# Substitutions in a minibinder against a Holliday junction resolvase

The target was a Holliday junction resolvase from Pseudomonadota, or possibly one domain of it. Enzymes of this class cleave four-way DNA junctions. The binding site was a largely helical surface that mixed hydrophobic and positively charged side chains. No experimental data were used: all structures and binding outcomes were computed.

Target sequence: MNNEIKWTHPELVEIGYNYVLKQLKFPIAAKELKCIGSREQPDVIAFRSNCSLMIECKTSMADFRADFKKPERQGLLSSIGNYRLYLAPKGLIKLSLIPERWGLLEVNDKGKVEVVKFMRGNIYIGNHAPEVHQEDDDYFHLSDLEKERAFLYSMMIR

Starting minibinder, 86 residues: SDFLDALANRDGTISPLELDRLVRARLESLAGGELTQSIRNALIDIMFEFADAQEEHGPDVGLSRDQRRRLAALEREARRQRRRRQ

Modelled complex:
């Protein structure tokens, strides 16, 4: 019996984009933002005044495995996003493979987002106060603010 | 090696991510620094194979003989990497 739920990558990106804006209520976000000089191109990047969030959409286990091999995931290079989520069709990614501090969103057969692993409550904490506001410590990453400044610039001039 | 034998004789389940973390720390120690991409990628491939085996056969499944052999080869390569740095 094969009950695989299938979504194309562009569909997942659109779903993730709408989720960040409408459910997480981030005021600004971009899909597949290209930033000249950046190795990274997040599927969705979103900002509040004090923090950032990114989503990586995966359509296959091979795609997910390739993400693990990136130097930013291996601790060799800094990365963007104070909060980082994988988004995938339901059943694709095993929860046991989701790295520490990363969340997992699943899209069911009706296109609805289900939160499998992520923090509860408001998302406000960024690099400026990681020691003072550790309520979100389980999902918080220190991000590369210089890279994020470049992404914000790219968003403004698109 | 004693490390791989200890890992194989562990009296509990080890998750795929814990396997990666423990082996990576060991290999970095042997290499005296940052691992090459080849070593890192090989370890990640073994971790995903390990995860697949646990999904199919249960969380108590340990490292296969082939996986242990491949990890031992990575230990030897990490030692070679250290020597090249000296």

In the starting model, F48 on binder helix 3 lay against target M61, F64, R65, F68 and L97. Binder I44 and M47 also met F68, while P16 and L17 on helix 2, together with A51, met L97. Binder D45 and E55 formed salt bridges with target K69 and K94, respectively.

All substitutions below are in the binder. Each variant was built on and compared with the parent, the best design at that point.

## L17M/E34A/I44F

L17M/E34A/I44F ranked far worse than the starting design. In the parent, L17 contacted target F68 and L97, loop residue E34 touched L76, and I44 lay against F68 and K69. The variant could not be placed reliably on the target, so its contacts were unknown. Reshaping two hydrophobic neighbours of F68 may have spoiled the fit.

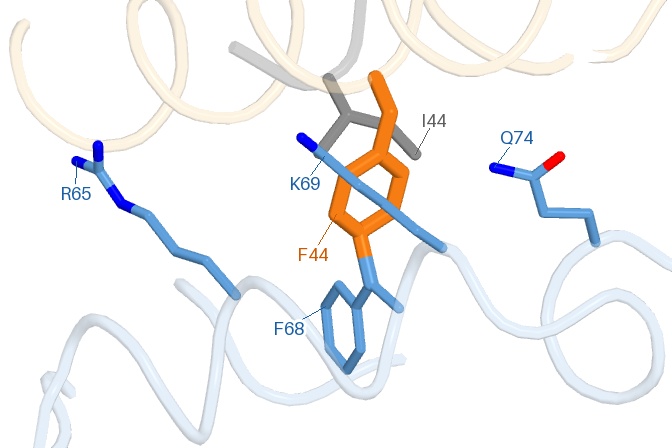
I44F near target R65, F68, K69 and Q74, with the old side chain gray, the new one orange and target residues blue. In every panel, a dashed line is a polar contact in that particular model; the description keeps to bonds found in a majority of the models.

## L17D/I44V/D45E

L17D/I44V/D45E was a much poorer predicted binder, and its binding mode was uncertain. It put a charge where L17 had met hydrophobic target residues, shortened I44 and lengthened the acid that had paired with target K69. Burying a carboxylate is usually costly, but the three effects could not be separated.

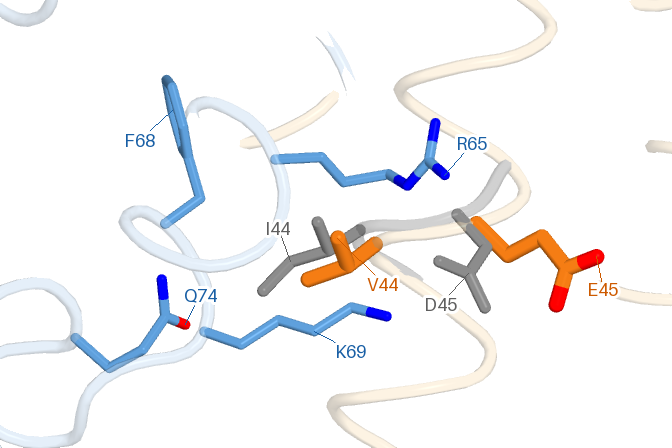
I44V and D45E near target R65, F68, K69 and Q74, with the variant overlaid on the parent's pose.

## E49D

E49D was expected to enhance affinity. On helix 3, E49 had made no stable target contact, whereas D49 formed a salt bridge with target R65. Binder D45 also gained a bridge to R65. The shorter side chain probably held its charge in a better position for this arginine. This variant became the parent.

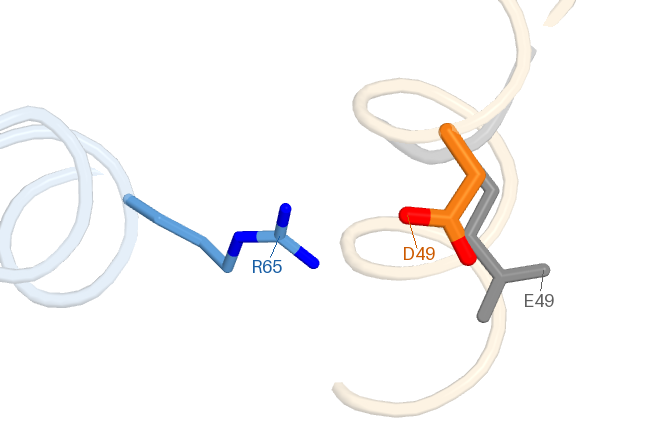
E49D beside target R65.

## T13P/D20Y/E34Q

T13P/D20Y/E34Q ranked better. D20 on helix 2 had lacked a lasting contact, but Y20 rested against target F68 and hydrogen-bonded to Q74. Binder R24, already bonded to Q74, added a hydrogen bond to its backbone, while D52 lost a salt bridge to target K94.

Loop position 13 stayed off the interface, and Q34 kept the contact with L76. Y20 offered the most visible explanation, although its contribution was not isolated. All three substitutions were carried forward.

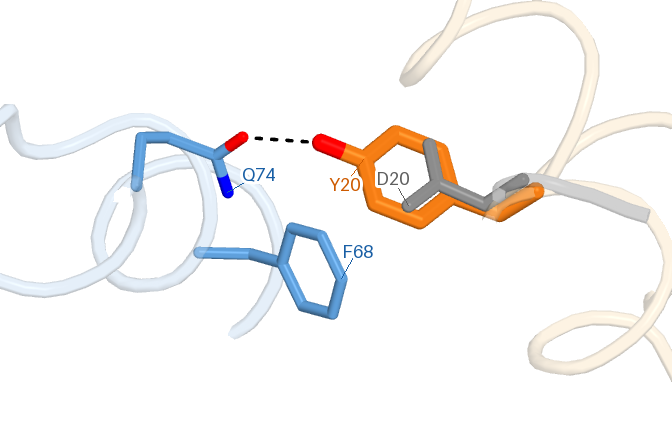
D20Y beside target F68 and Q74.

## R21K/N41Q/D52Y

R21K/N41Q/D52Y was predicted to bind more weakly. K21 gained a salt bridge to target E100 that R21 had lacked, and Q41 touched K69 as N41 had. D52 had only grazed target R65, whereas Y52 reached M61. Binder M47 also gained contact with L97. These added contacts did not explain the decline, and the parent was retained.

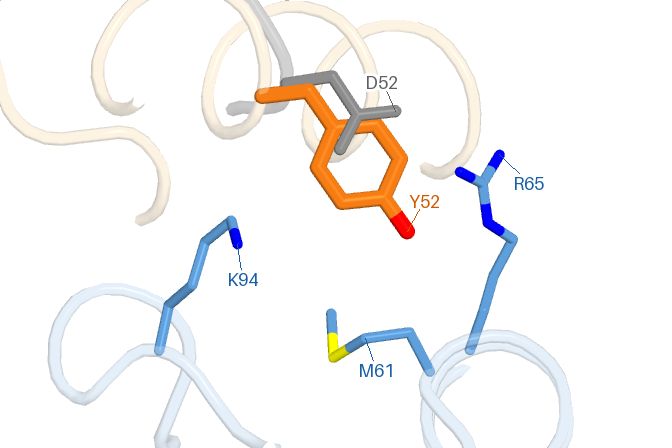
D52Y with target M61, R65 and K94.

## Q34D/D45E/A51D

Q34D/D45E/A51D was expected to reduce affinity sharply. D34 lost the loop's contact with target L76, and E45 bridged only K69, where D45 had engaged both R65 and K69. D51 formed a salt bridge with target K94 but remained against hydrophobic L97, a likely poor setting for a charge. Elsewhere, binder D52 paired with R65, and E55 no longer lay against K94. The new charge pairs apparently did not offset the losses.

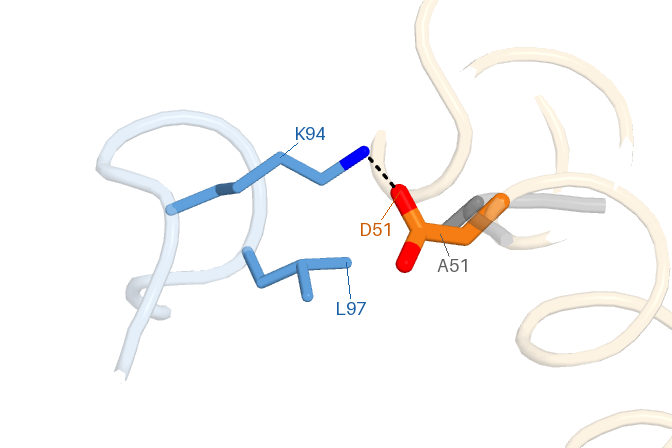
A51D beside target K94 and L97.

## A51M

A51M ranked far worse. Alanine had touched target L97; methionine kept that contact and reached M61, but binder L17 lost its own contact with L97. Together with the A51D-containing variant, this suggested that position 51 had little room, and that even a hydrophobic extension could disturb the neighbouring fit.

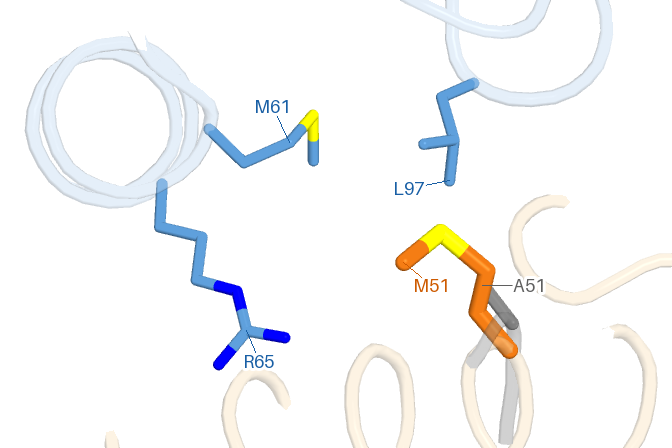
A51M with target M61, R65 and L97.

## F48Y

F48Y was a poorer predicted binder. Tyrosine preserved the contacts with target R65, F68 and L97 but lost those with M61 and F64. Binder D45 lost its bridge to R65 as D52 gained one, and A51 separated from L97. The added hydroxyl probably kept the ring from settling fully into this largely hydrophobic patch.

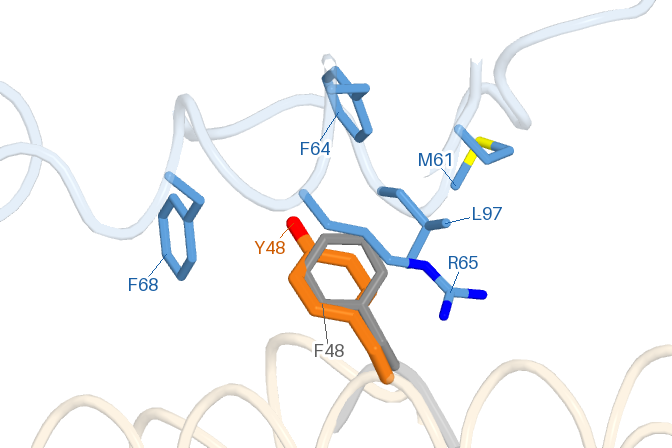
F48Y among target M61, F64, R65, F68 and L97.

## Y20L

Y20L left predicted affinity about unchanged. Leucine only brushed target F68 and could not replace the tyrosine's hydrogen bond to Q74. Binder R24 also lost its bonds to Q74, and A51 its contact with L97, but R40 now touched and hydrogen-bonded to Q74. That exchange may have compensated, indicating that tyrosine was not essential here. The parent kept Y20.

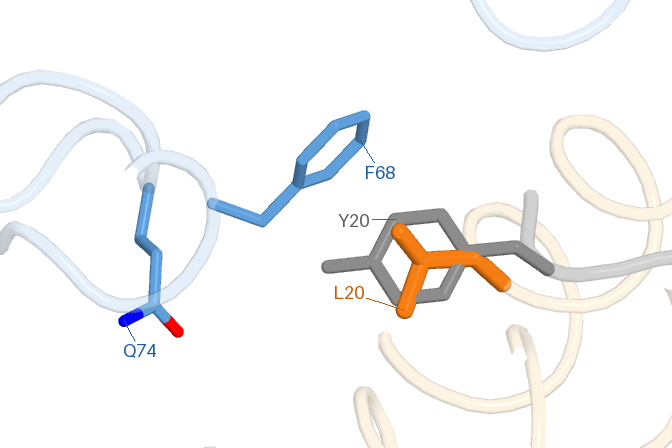
Y20L beside target F68 and Q74.

## R24H/I44Y/D52H

R24H/I44Y/D52H ranked much worse and yielded no dependable model of the complex. It replaced the arginine bonded to target Q74, enlarged the isoleucine lying against F68, K69 and Q74, and removed an acid near R65. Crowding at position 44 was one plausible cause among several.

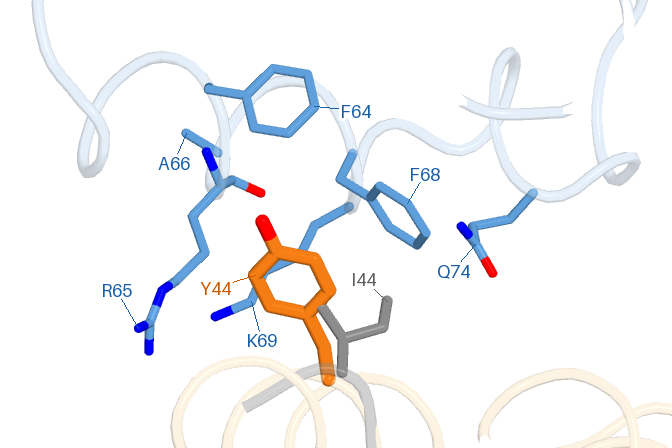
I44Y near target F64, R65, A66, F68, K69 and Q74, with the variant superimposed on the parent's pose.

## Y20D/I44Y/D49N

Y20D/I44Y/D49N was predicted to bind far more weakly, and its position on the target was unresolved. It removed the Y20 ring from beside target F68 and neutralized D49, which only skimmed R65 in this parent. Because aspartate at position 20 had been compatible with the starting complex, suspicion fell more on the recurring I44Y, though this remained an inference.

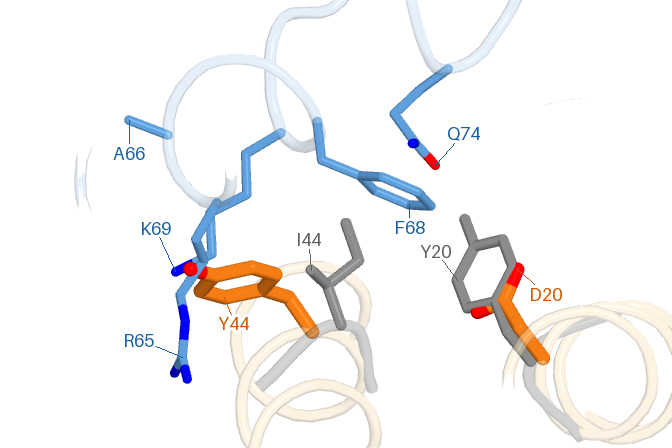
I44Y and Y20D near target R65, A66, F68, K69 and Q74, with the variant overlaid on the parent's pose.

## S15G/T36E/R68M

S15G/T36E/R68M was a better predicted binder. Positions 15 and 36 lay in binder loops and position 68 on binder helix 4, and none contacted the target consistently before or after substitution. Binder P16 gained a contact with target S96. Glycine may have let the adjacent proline adjust, but the contacts offered no firm explanation. This variant became the parent.

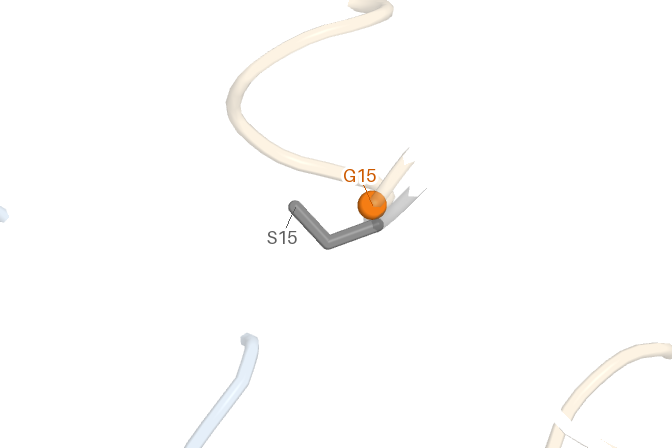
S15G, with no target residue close enough to be drawn.

## N41E/F48E/E55Q

N41E/F48E/E55Q ranked far worse, with no trustworthy binding geometry. In the parent, N41 and E55 had touched target K69 and K94, and F48 had occupied the centre of the hydrophobic patch. Exchanging that ring for a carboxylate was the likeliest cause, consistent with the position's sensitivity to tyrosine.

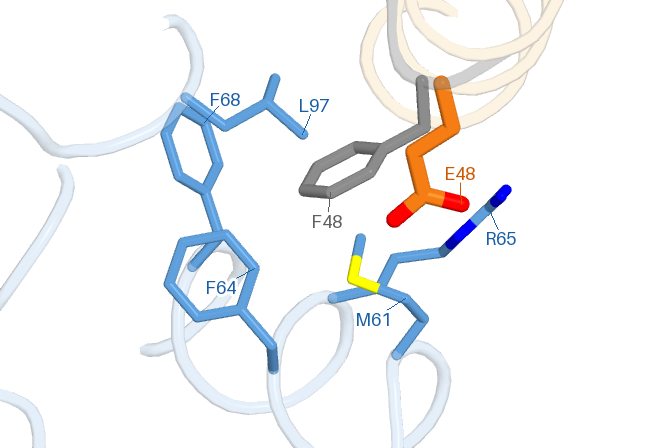
F48E near target M61, F64, R65, F68 and L97, with the variant superimposed on the parent's pose.

## L17V/D49Y/D52E

L17V/D49Y/D52E was expected to reduce affinity. The shorter V17 retained target L97 but no longer reached F68. Y49 made only marginal contact with R65 in place of a salt bridge. E52 lost the bridge to K94 that D52 made in this parent, although binder E55 gained one. Both hydrophobic and electrostatic losses could have contributed, and the variant was not kept.

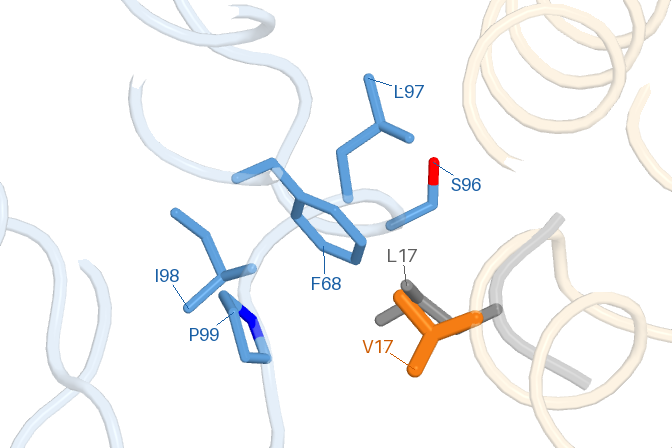
L17V with target F68, S96, L97, I98 and P99.

## R24V/N41F/I44F

R24V/N41F/I44F was predicted to bind much more weakly. V24 lost the hydrogen bonds to target Q74. F41 still touched K69, while F44 kept F68 and Q74 but lost K69. Binder Y20 also came away from F68 and Q74, and D45 from R65, although R40 gained a hydrogen bond to Q74. The two added rings may have displaced the surrounding interface.

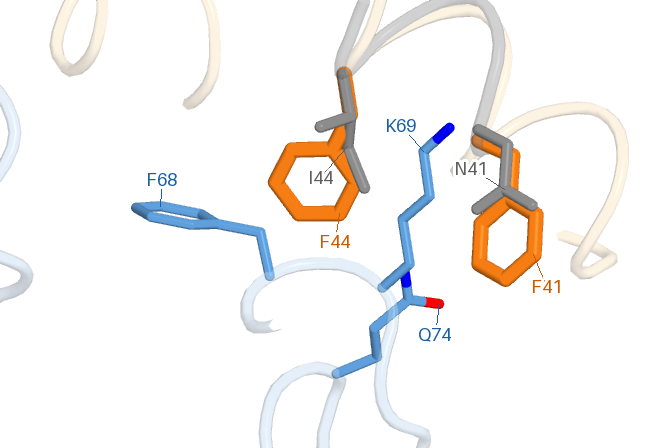
I44F and N41F beside target F68, K69 and Q74.

## Final design and interface requirements

The best design combined E49D, T13P/D20Y/E34Q and S15G/T36E/R68M. It ranked far better than the starting design, and its interface was predicted with confidence.

Final sequence: SDFLDALANRDGPIGPLELYRLVRARLESLAGGQLEQSIRNALIDIMFDFADAQEEHGPDVGLSRDQMRRLAALEREARRQRRRRQ

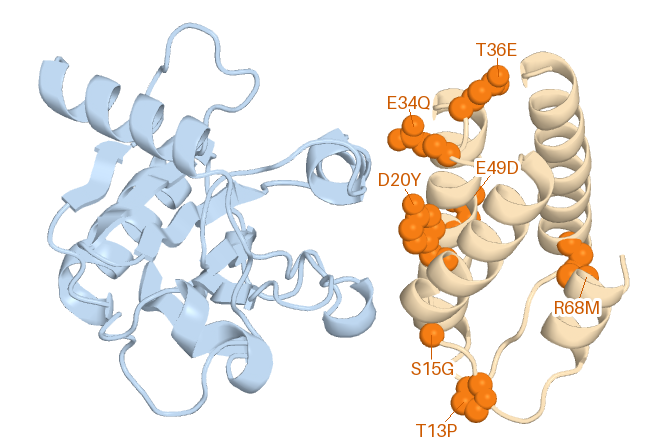
The final complex, with the target pale blue, the binder pale orange and side chains that differ from the start shown as orange spheres.

The predictions favored a closely fitted hydrophobic centre around target F68 and L97, with phenylalanine at binder position 48 and a small alanine at 51. Leucine at 17 and isoleucine at 44 completed this surface. Every variant that changed either ranked worse, although always alongside other substitutions.

Around that centre, the models favored short acidic side chains facing the target's positive charges: D49 for R65, D45 for R65 and K69, and D52 for K94. Only D49 was tested alone. Binder Y20 and R24 supplied hydrogen bonds to target Q74, but this edge was more adaptable and accepted leucine at 20.

The predictions argued against polar groups at position 48, larger side chains at 51 and, less directly, aromatic rings at 44. Extra contacts did not by themselves improve a design; the improved variants all left the central hydrophobic residues intact.